The target is a carrier domain-containing protein from Planctomycetota.

Target sequence: MTPSIADAVTTTIRSVLRDTGRDGREITPASVLAADIGLDSLDLAQTIVLLERSLGIDPFRSAPTTGSRPPLRTVSDLIAIYTSALNDSLDHS

Starting antibody Fv, with the heavy chain (HC) and light chain (LC) each numbered sequentially: VH: EVQLQQSGPELVKPGASVKMSCKASGYSFTSYEMHWVKQKPGQGLEWIGFIYPAPGYTKYNEKFKGKATLTSDKSSSTAYMELSSLTSKDSAVYYCAREDPYTYNFDYWGQGTTLTVSS VL: DVLMTQTPLSLPVSLGDQASISCRSSQSLVNSNGNIFLEWYLQKPGQSPKLLIYKVSNRFSGVPDRFSGSGSGTDFTLKISRVEAEDLGVYYCFQHLKTPFTFGGGTKLEIK

Co-folded model of the target and the binder:
């Protein structure tokens, strides 16, 4: 069974928040990572590290060949970035 | 349907270690935290910690650091708890419980594993 | 740690009675979004705990409407409007806002 990217992102953010003492925050796709959830830049970096370990992909390793990277503001943005990276990985495998 | 099936009762000597299991079925095991709870006879419930199986991430109640070790086997959808340096204070029923990441509640519990530590 | 204090320890009732169980936390259980991370569990004899109420007042799936929860940031109440035999057991309040997550000491609902 392919793991849900949404479930992995949500569970990972929950786990990081436990380390910051701000656990118990509600996490939805619309939640703003900084303002609603309270992830600072170090928390977000830890989230990305754990997601890489969970999913086996690192969407931030390569610079885009054209244009800018989509903004990373909400939980749904994070889900979309990992979903796109997973699809690219499967296509090149 | 979600089910958590725990291993059978254990009778062990003081100073030994024991490893108990919680086999999950009916959901994507690796994407949900598995929590462990202790219940001594005639006493309340005590949260031990959790494992997030996908990355192997764990958190412990400070009270149980050095006592409990949480692991999992993703291929068999099984969570494990090892209790070390057993004393009579460790005699209890131990539950595994799944946390729903969206509602944050323990929606499914195992049936419990009874541990008896006797001299 | 967040201390959870339940009263009473034992609550003898007759079937059909109203029952009321109190839980107090040593710290506010309100998160930044205004949600309150207080739950109630029932453990029937010989069984594992089962969720009854989450976020103070929301009944979990399959829980009869004779169960109701109420309260504010530190003071919470579970009420049973008409106690039935299947309601007997030990009730626990539980906070999961801050680690370590903590349970109340339990309230045993039993027949007089």
């Amino acid at each position: 069974m392919t793991p849900s990217i949404a479930d992995a992102v949500t569970t990972t953010i929950r786990s990081v928040l436990r380390d910051t003492g701000r656990d118990g925050r509600e996490i939805t796709p619309a939640s703003v990572l900084a303002a609603d959830i309270g992830l600072d830049s170090l928390d977000l970096a830890q989230t990305i590290v754990l997601l890489e370990r969970s999913l086996g992909i690192d969407p931030f390793r390569s610079a885009p060949t054209t244009g800018s990277r989509p903004p990373l503001r909400t939980v749904s943005d994070l889900i979309a970035i990992y979903t796109s990276a997973l699809n690219d990985s499967l296509d090149h495998s | 349907e979600v089910q958590l099936q725990q291993s059978g009762p254990e009778l062990v000597k003081p100073g030994a270690s024991v490893k108990m299991s919680c086999k999950a079925s009916g959901y994507s095991f690796t994407s949900y935290e598995m929590h462990w709870v202790k219940q001594k006879p005639g006493q309340g419930l005590e949260w031990i910690g959790f494992i997030y199986p996908a990355p192997g991430y764990t958190k412990y109640n400070e009270k149980f650091k050095g006592k409990a070790t949480l692991t999992s086997d993703k291929s068999s959808s099984t969570a494990y708890m090892e209790l070390s340096s057993l004393t009579s204070k460790d005699s209890a029923v131990y539950y595994c419980a799944r946390e729903d990441p969206y509602t944050y509640n323990f929606d499914y519990w195992g049936q419990g594993t009874t541990l008896t530590v006797s001299s | 740690d967040v201390l959870m204090t339940q009263t009473p320890l034992s609550l003898p009732v007759s079937l059909g009675d109203q029952a009321s169980i109190s839980c107090r936390s040593s710290q506010s259980l309100v998160n930044s979004n205004g949600n309150i991370f207080l739950e109630w569990y029932l453990q029937k004899p010989g069984q594992s705990p089962k969720l009854l109420i989450y976020k103070v007042s929301n009944r979990f799936s399959g829980v009869p409407d004779r169960f109701s929860g109420s309260g504010s940031g530190t003071d919470f109440t579970l009420k049973i409007s008409r106690v039935e035999a299947e309601d007997l057991g030990v009730y626990y309040c539980f906070q999961h806002l801050k680690t370590p997550f903590t349970f109340g000491g339990g309230t045993k609902l039993e027949i007089k």

All structures and effects on binding described here are computed predictions, and none has been tested by experiment.

## Round 1: HC 52

Problem: Is mutating HC tyrosine 52 to glutamate tolerated without loss of affinity?

Solution: No, affinity is predicted to fall. The mutation replaces an aromatic ring in CDR-H2 with a negative charge. Neither version settles into a reliable position on the target, so contacts cannot explain the loss. The starting design remains the parent, the best design so far.

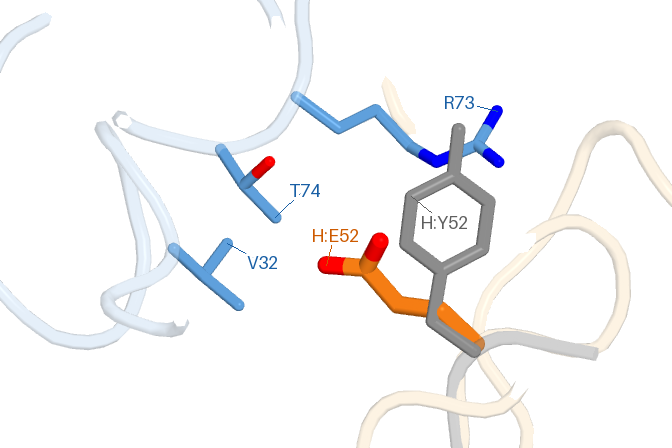
HC tyrosine 52 to glutamate near target Val32, Arg73 and Thr74, with the old binder laid onto the new pose (old side chain gray, new orange, target residues blue). In every panel, a dashed line is a polar contact in that particular model; a bond that most other predictions lack is treated as absent in the text.

## Round 2: LC 97

Problem: Would the binder bind better or worse after mutating LC leucine 97 to serine?

Solution: Neither; predicted binding is similar. The small, polar serine in CDR-L3 only grazes target Asp23, and the parent offers no dependable contacts for comparison. The leucine stays.

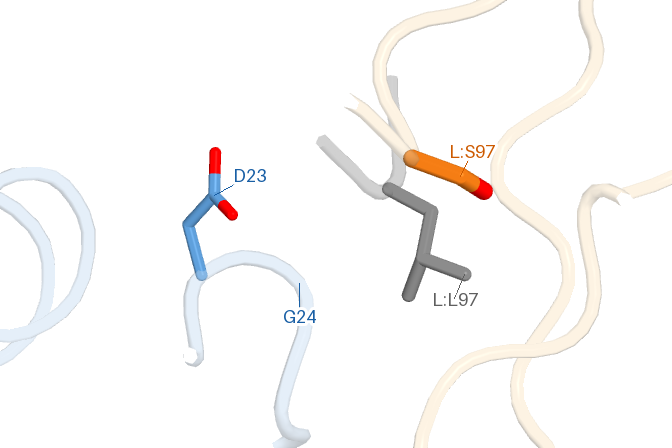
LC leucine 97 to serine, with target Asp23 and Gly24.

## Round 3: HC 31 and 52

Problem: Is mutating HC serine 31 to isoleucine, together with HC tyrosine 52 to lysine, likely to strengthen binding?

Solution: No, the pair is expected to weaken it. CDR-H1 trades a hydroxyl for a branched hydrocarbon, and CDR-H2 gains a positive charge. The binder's placement is uncertain before and after, and the loss cannot be assigned to either mutation. Both are dropped.

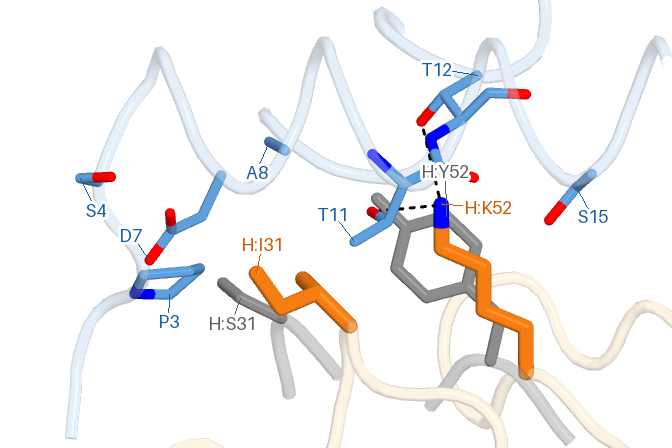
HC serine 31 to isoleucine and HC tyrosine 52 to lysine, with target Asp7, Ala8, Thr11 and Thr12.

## Round 4: LC 31

Problem: What is the binding outcome of mutating LC asparagine 31 to histidine?

Solution: A predicted reduction. Histidine puts a bulkier ring in place of a small amide in CDR-L1, but with no well-defined complex for either design, the cause is unclear. The parent is unchanged.

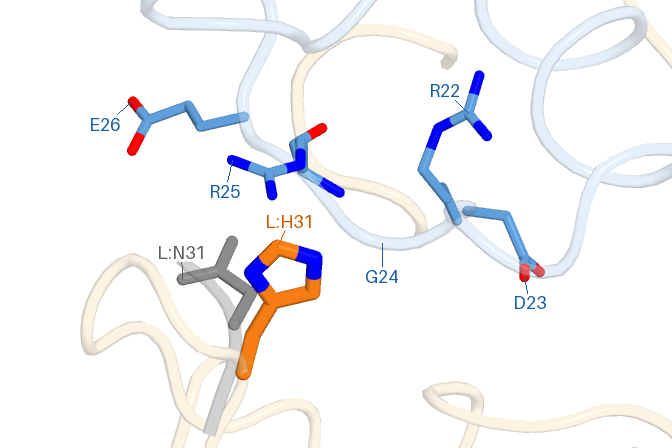
LC asparagine 31 to histidine, with the target stretch from Arg22 to Glu26.

## Round 5: HC 57

Problem: Does binding get worse or better with the HC tyrosine 57 to lysine variant?

Solution: Much better, according to the prediction. Where the parent has no settled placement, the variant makes defined contacts. HC Lys57, in CDR-H2, forms a salt bridge with target Asp19 and hydrogen bonds to the side chain and backbone of target Ser15.

Lysine's flexible, positively charged side chain can pair with a carboxylate while donating hydrogen bonds to nearby oxygens. Tyrosine lacks that charge, so the pairing plausibly helps anchor the binder on this helix. The variant becomes the parent.

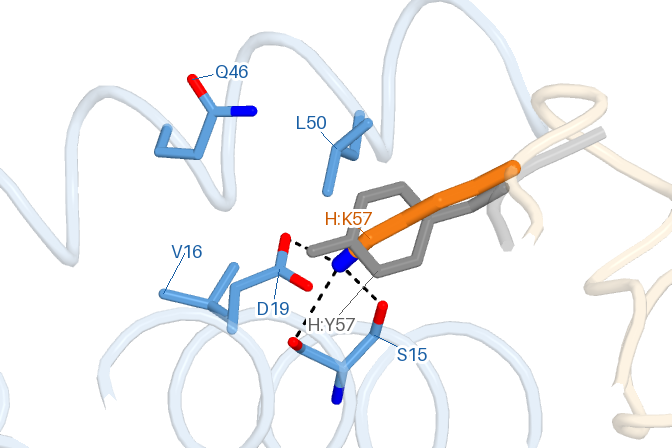
HC tyrosine 57 to lysine, with target Ser15, Val16 and Asp19.

## Round 6: HC 54

Problem: Does mutating HC alanine 54 to tyrosine weaken or strengthen binding?

Solution: It greatly weakens predicted binding. In the parent, this CDR-H2 alanine rests against target Ser54. With tyrosine, the model no longer places the binder reliably. A site that suits a methyl group may simply lack room for an aromatic ring. The alanine stays.

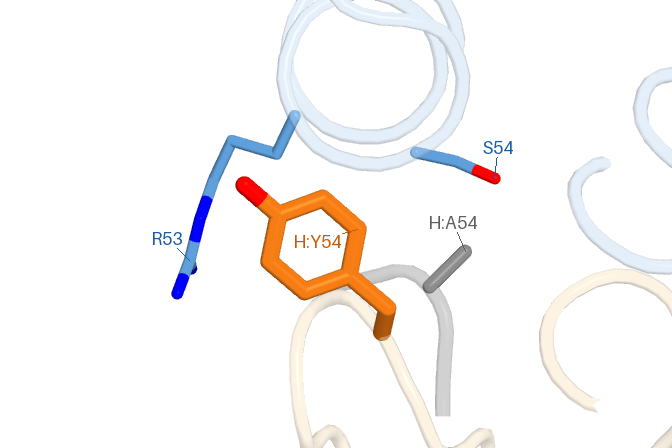
HC alanine 54 to tyrosine, with target Arg53 and Ser54.

## Round 7: HC 104

Problem: Is mutating HC tyrosine 104 to valine tolerated without loss of affinity?

Solution: Yes, and predicted affinity even improves. The CDR-H3 tyrosine lies against target Arg14 and Gly24, while valine keeps only the Arg14 contact.

The gains come elsewhere. HC Tyr102 forms a backbone-to-backbone hydrogen bond with target Ile27, LC Phe37 meets target Arg25, and LC Lys55 makes a salt bridge with target Glu26. Removing the large ring may let this target loop sit closer to both chains. The valine is carried into the new parent.

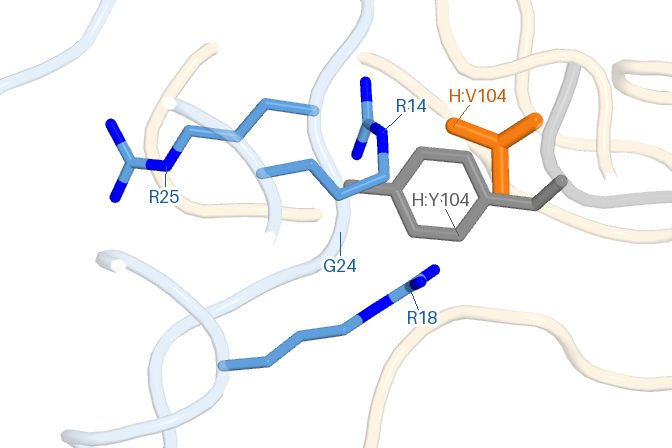
HC tyrosine 104 to valine, with target Arg14, Arg18, Gly24 and Arg25.

## Round 8: LC 37 and 101

Problem: Would the binder bind better or worse after mutating LC phenylalanine 37 to tryptophan and LC phenylalanine 101 to leucine?

Solution: Worse, the model suggests. In CDR-L1, Phe37 lies against target Gly24 and Arg25. Tryptophan keeps the Gly24 contact and hydrogen bonds to its backbone, but gives up Arg25. In CDR-L3, Phe101 rests on target Arg18, whereas leucine makes no lasting contact.

Backbone hydrogen bonds are also lost, from HC Tyr102 to target Ile27 and from LC Asn33 to target Asp36. Aromatic faces pack well against arginine, so losing those pairings may matter, though the mutations cannot be judged separately. Neither is kept.

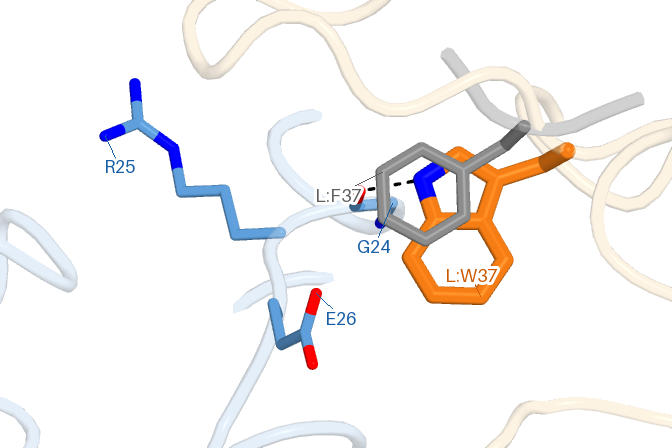
LC phenylalanine 37 to tryptophan, with target Gly24, Arg25 and Glu26.

## Round 9: HC 102 and LC 37

Problem: Is mutating HC tyrosine 102 to aspartate, along with LC phenylalanine 37 to glycine, likely to strengthen binding?

Solution: No, it is predicted to weaken it. HC Tyr102, in CDR-H3, packs against target Asp7 and Thr10. It also hydrogen bonds to the Asp7 side chain and the backbones of target Ala6, Asp7 and Ile27. Aspartate loses all this and brings a negative charge close to Asp7.

Glycine at LC 37 gives up the packing against target Gly24 and Arg25, and LC Ser32 loses its hydrogen bond to that arginine. New packing appears elsewhere, including LC Leu97 against target Gly24, but apparently does not compensate. Repulsion and lost aromatic surface could both contribute, and the parent stands.

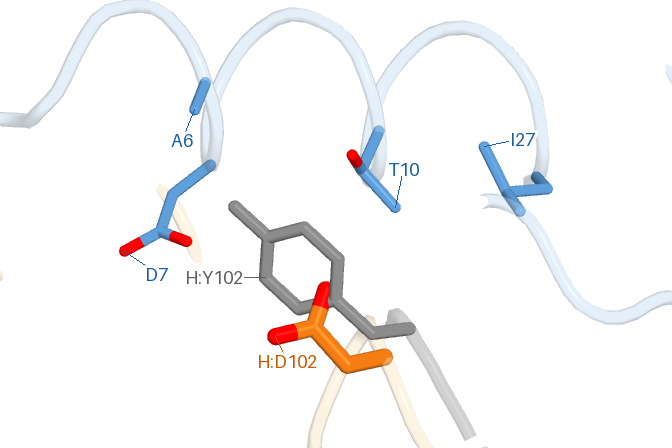
HC tyrosine 102 to aspartate, with target Ala6, Asp7, Thr10 and Ile27.

## Round 10: HC 54 and LC 32

Problem: What is the binding outcome of mutating HC alanine 54 to glycine and LC serine 32 to asparagine?

Solution: A predicted improvement, although both positions lose contact. Alanine rests on target Ser54, while glycine only brushes target Arg53 and Ser54. In CDR-L1, asparagine does not keep the serine's hydrogen bond to target Arg25.

Around them, hydrogen bonds to the target's backbone rearrange. HC Ser31 now bonds to Ser4, and LC Asn35 to Gly24. Meanwhile HC Tyr102 lets go of Ile27, LC Asn31 of Gly24, and LC Asn33 of Asp36. A preference for little bulk at HC 54 would fit round 6, but these contacts do not clearly explain the gain, and neither mutation can be credited alone. Both enter the parent.

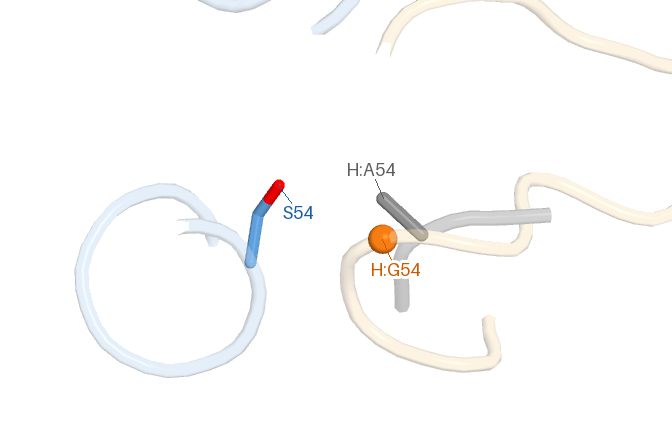
HC alanine 54 to glycine, with target Ser54.

## Round 11: HC 31 and 52

Problem: Does binding get worse or better with a variant that mutates HC serine 31 to aspartate and HC tyrosine 52 to glutamate?

Solution: Far worse, by prediction. In the parent, HC Ser31 touches target Asp7 and Ala8, hydrogen bonds to the backbone of target Ser4, and uses its own backbone to bond with target Thr11. HC Tyr52 lies along target Thr11 and Thr12, hydrogen bonding to Thr12 and the backbone of Ala8.

The variant has no dependable placement. Its carboxylates probably suit this patch poorly, since they cannot donate hydrogen bonds and the one at HC 31 would sit near target Asp7. Both mutations are discarded.

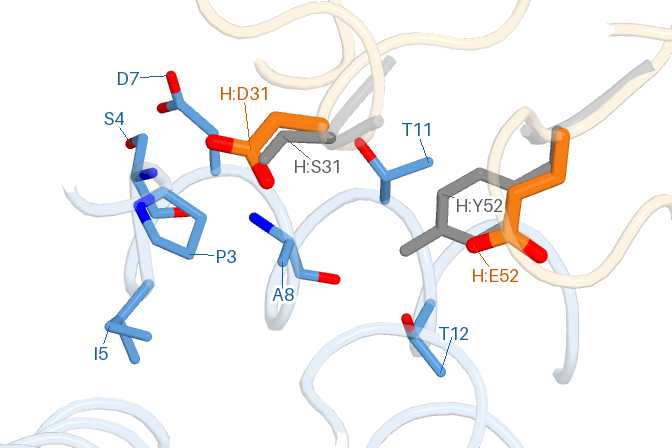
HC serine 31 to aspartate and HC tyrosine 52 to glutamate, laid onto the parent's pose, with target Ser4, Asp7, Ala8, Thr11 and Thr12.

## Round 12: HC 28

Problem: Does mutating HC serine 28 to phenylalanine weaken or strengthen binding?

Solution: It weakens modeled binding. The CDR-H1 serine only skims target Pro3 and Ser4, and phenylalanine makes fuller contact with Pro3. However, HC Ser31 loses its hydrogen bond to target Ser4, and LC Asn35 its bonds to target Gly24.

LC Asn31 and LC Leu97 pick up contacts with Gly24, and HC Lys57 with the backbone of target Ser15. The ring may nudge the binder into a less favorable fit overall. The serine stays.

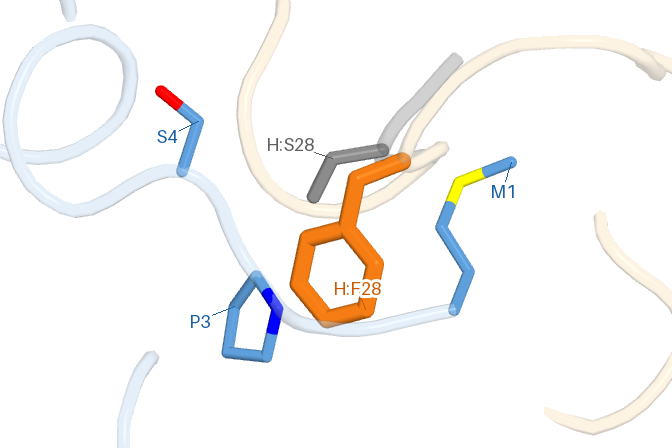
HC serine 28 to phenylalanine, with target Met1, Pro3 and Ser4.

## Round 13: HC 32 and 52

Problem: Are the mutations HC tyrosine 32 to phenylalanine and HC tyrosine 52 to aspartate tolerated together without loss of affinity?

Solution: No, predicted affinity drops sharply. HC Tyr32, in CDR-H1, packs against target Asp7 and hydrogen bonds to it. Phenylalanine lacks the hydroxyl and makes only glancing contact with target Asp7 and Thr11. The short aspartate at HC 52 hardly reaches target Thr11 and Thr12, losing the tyrosine's packing and hydrogen bonds.

The whole binder shifts. HC Phe50 gains contact with target Arg18, but LC Asn35 releases target Gly24 and LC Phe37 leaves target Arg14. Either mutation could be responsible, and neither is kept.

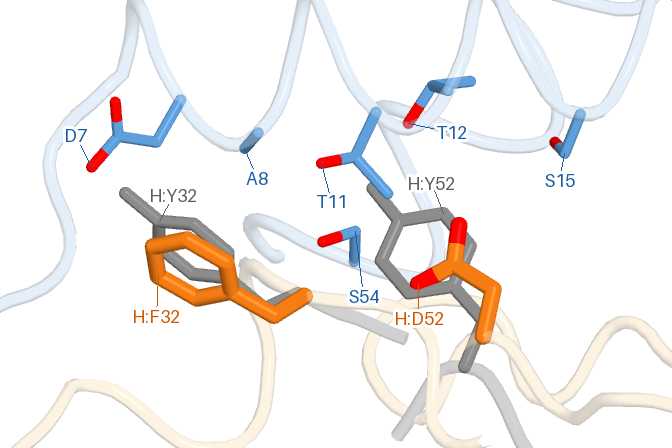
HC tyrosine 32 to phenylalanine and HC tyrosine 52 to aspartate, with target Asp7, Ala8, Thr11 and Thr12.

## Round 14: HC 101

Problem: Would the binder bind better or worse after mutating HC proline 101 to glycine?

Solution: Worse, in the model. This CDR-H3 proline sits against target Thr10 and Thr11, and its backbone hydrogen bonds to target Arg14. Glycine preserves the bond but loses the packing. Next door, HC Tyr102 loses its hydrogen bonds to target Asp7, although HC Lys57 gains one to the backbone of target Ser15. Proline's rigid ring probably both fills the space and steadies the loop. It stays in the parent.

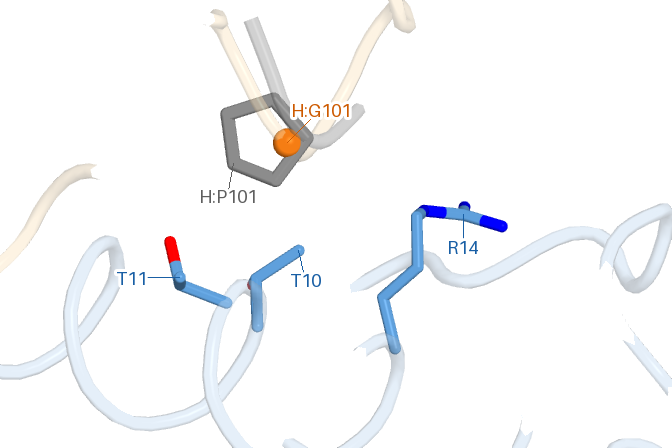
HC proline 101 to glycine, with target Thr10, Thr11 and Arg14.

## Round 15: HC 101

Problem: Is mutating HC proline 101 to leucine likely to strengthen binding?

Solution: No, it is predicted to weaken it greatly. Leucine touches target Asp7 and Thr10, but loses proline's contact with Thr11 and its backbone bond to Arg14. CDR-H1 also loosens, with HC Ser31 leaving target Ser4 and Ala8, and HC Tyr32 no longer packing against target Asp7.

HC Phe50, Tyr52 and Lys57 gain contacts farther along the helix, apparently without making up the difference. Together with glycine, this suggests that the site needs proline's compact, rigid shape. The leucine is dropped.

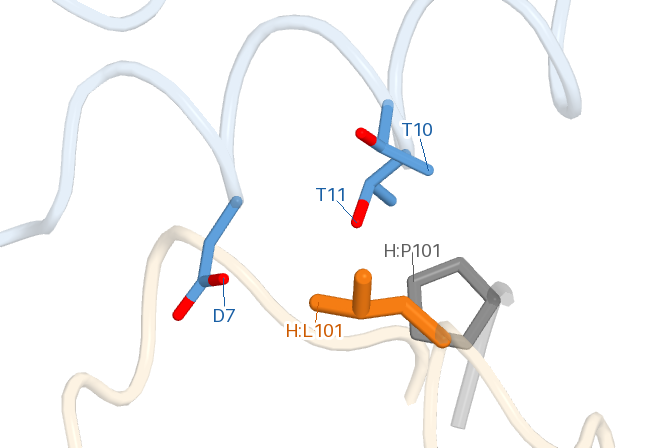
HC proline 101 to leucine, with target Asp7, Thr10 and Thr11.

## The resulting design

The best design is the parent from round 10, predicted to bind far better than the start, with a well-defined modeled interface. It carries HC tyrosine 57 to lysine, HC tyrosine 104 to valine, HC alanine 54 to glycine and LC serine 32 to asparagine.

Final sequence: VH: EVQLQQSGPELVKPGASVKMSCKASGYSFTSYEMHWVKQKPGQGLEWIGFIYPGPGKTKYNEKFKGKATLTSDKSSSTAYMELSSLTSKDSAVYYCAREDPYTVNFDYWGQGTTLTVSS VL: DVLMTQTPLSLPVSLGDQASISCRSSQSLVNNNGNIFLEWYLQKPGQSPKLLIYKVSNRFSGVPDRFSGSGSGTDFTLKISRVEAEDLGVYYCFQHLKTPFTFGGGTKLEIK

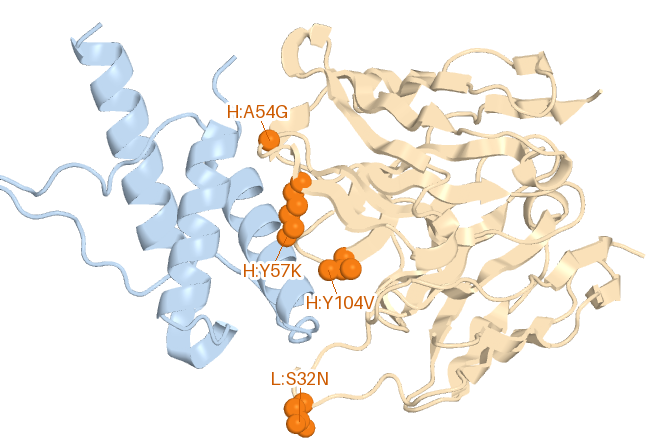
The whole final complex, with the target pale blue, the binder pale orange and the side chains that differ from the start shown as orange spheres.

## What the target wants

The predictions favor a binder that follows the target helix from Ala6 to Asp19. Around target Asp7 to Thr12, they favor uncharged hydrogen-bond donors, namely HC Ser31, Tyr32, Tyr52 and Tyr102, alongside the rigid HC Pro101. Farther along, lysine at HC 57 pairs with target Asp19 and gives the largest predicted gain. Target Arg18 is met by LC Phe101 and by salt bridges from HC Glu33 and Glu99, though those glutamates are never varied.

Compact side chains are favored at HC 104, against target Arg14, and probably at HC 54, beside HC Pro55 and its contacts with target Leu50 and Arg53. The light chain holds the target loop from Arg22 to Arg25, through backbone hydrogen bonds from LC Asn33 and Asn35 and packing by LC Phe37 and Leu97.

The predictions argue against large rings at HC 28 and 54, and against glycine or leucine at HC 101. They also disfavor charge at HC 52, negative charge near target Asp7 and replacing LC Phe37 or Phe101, although much of that evidence comes from paired mutations.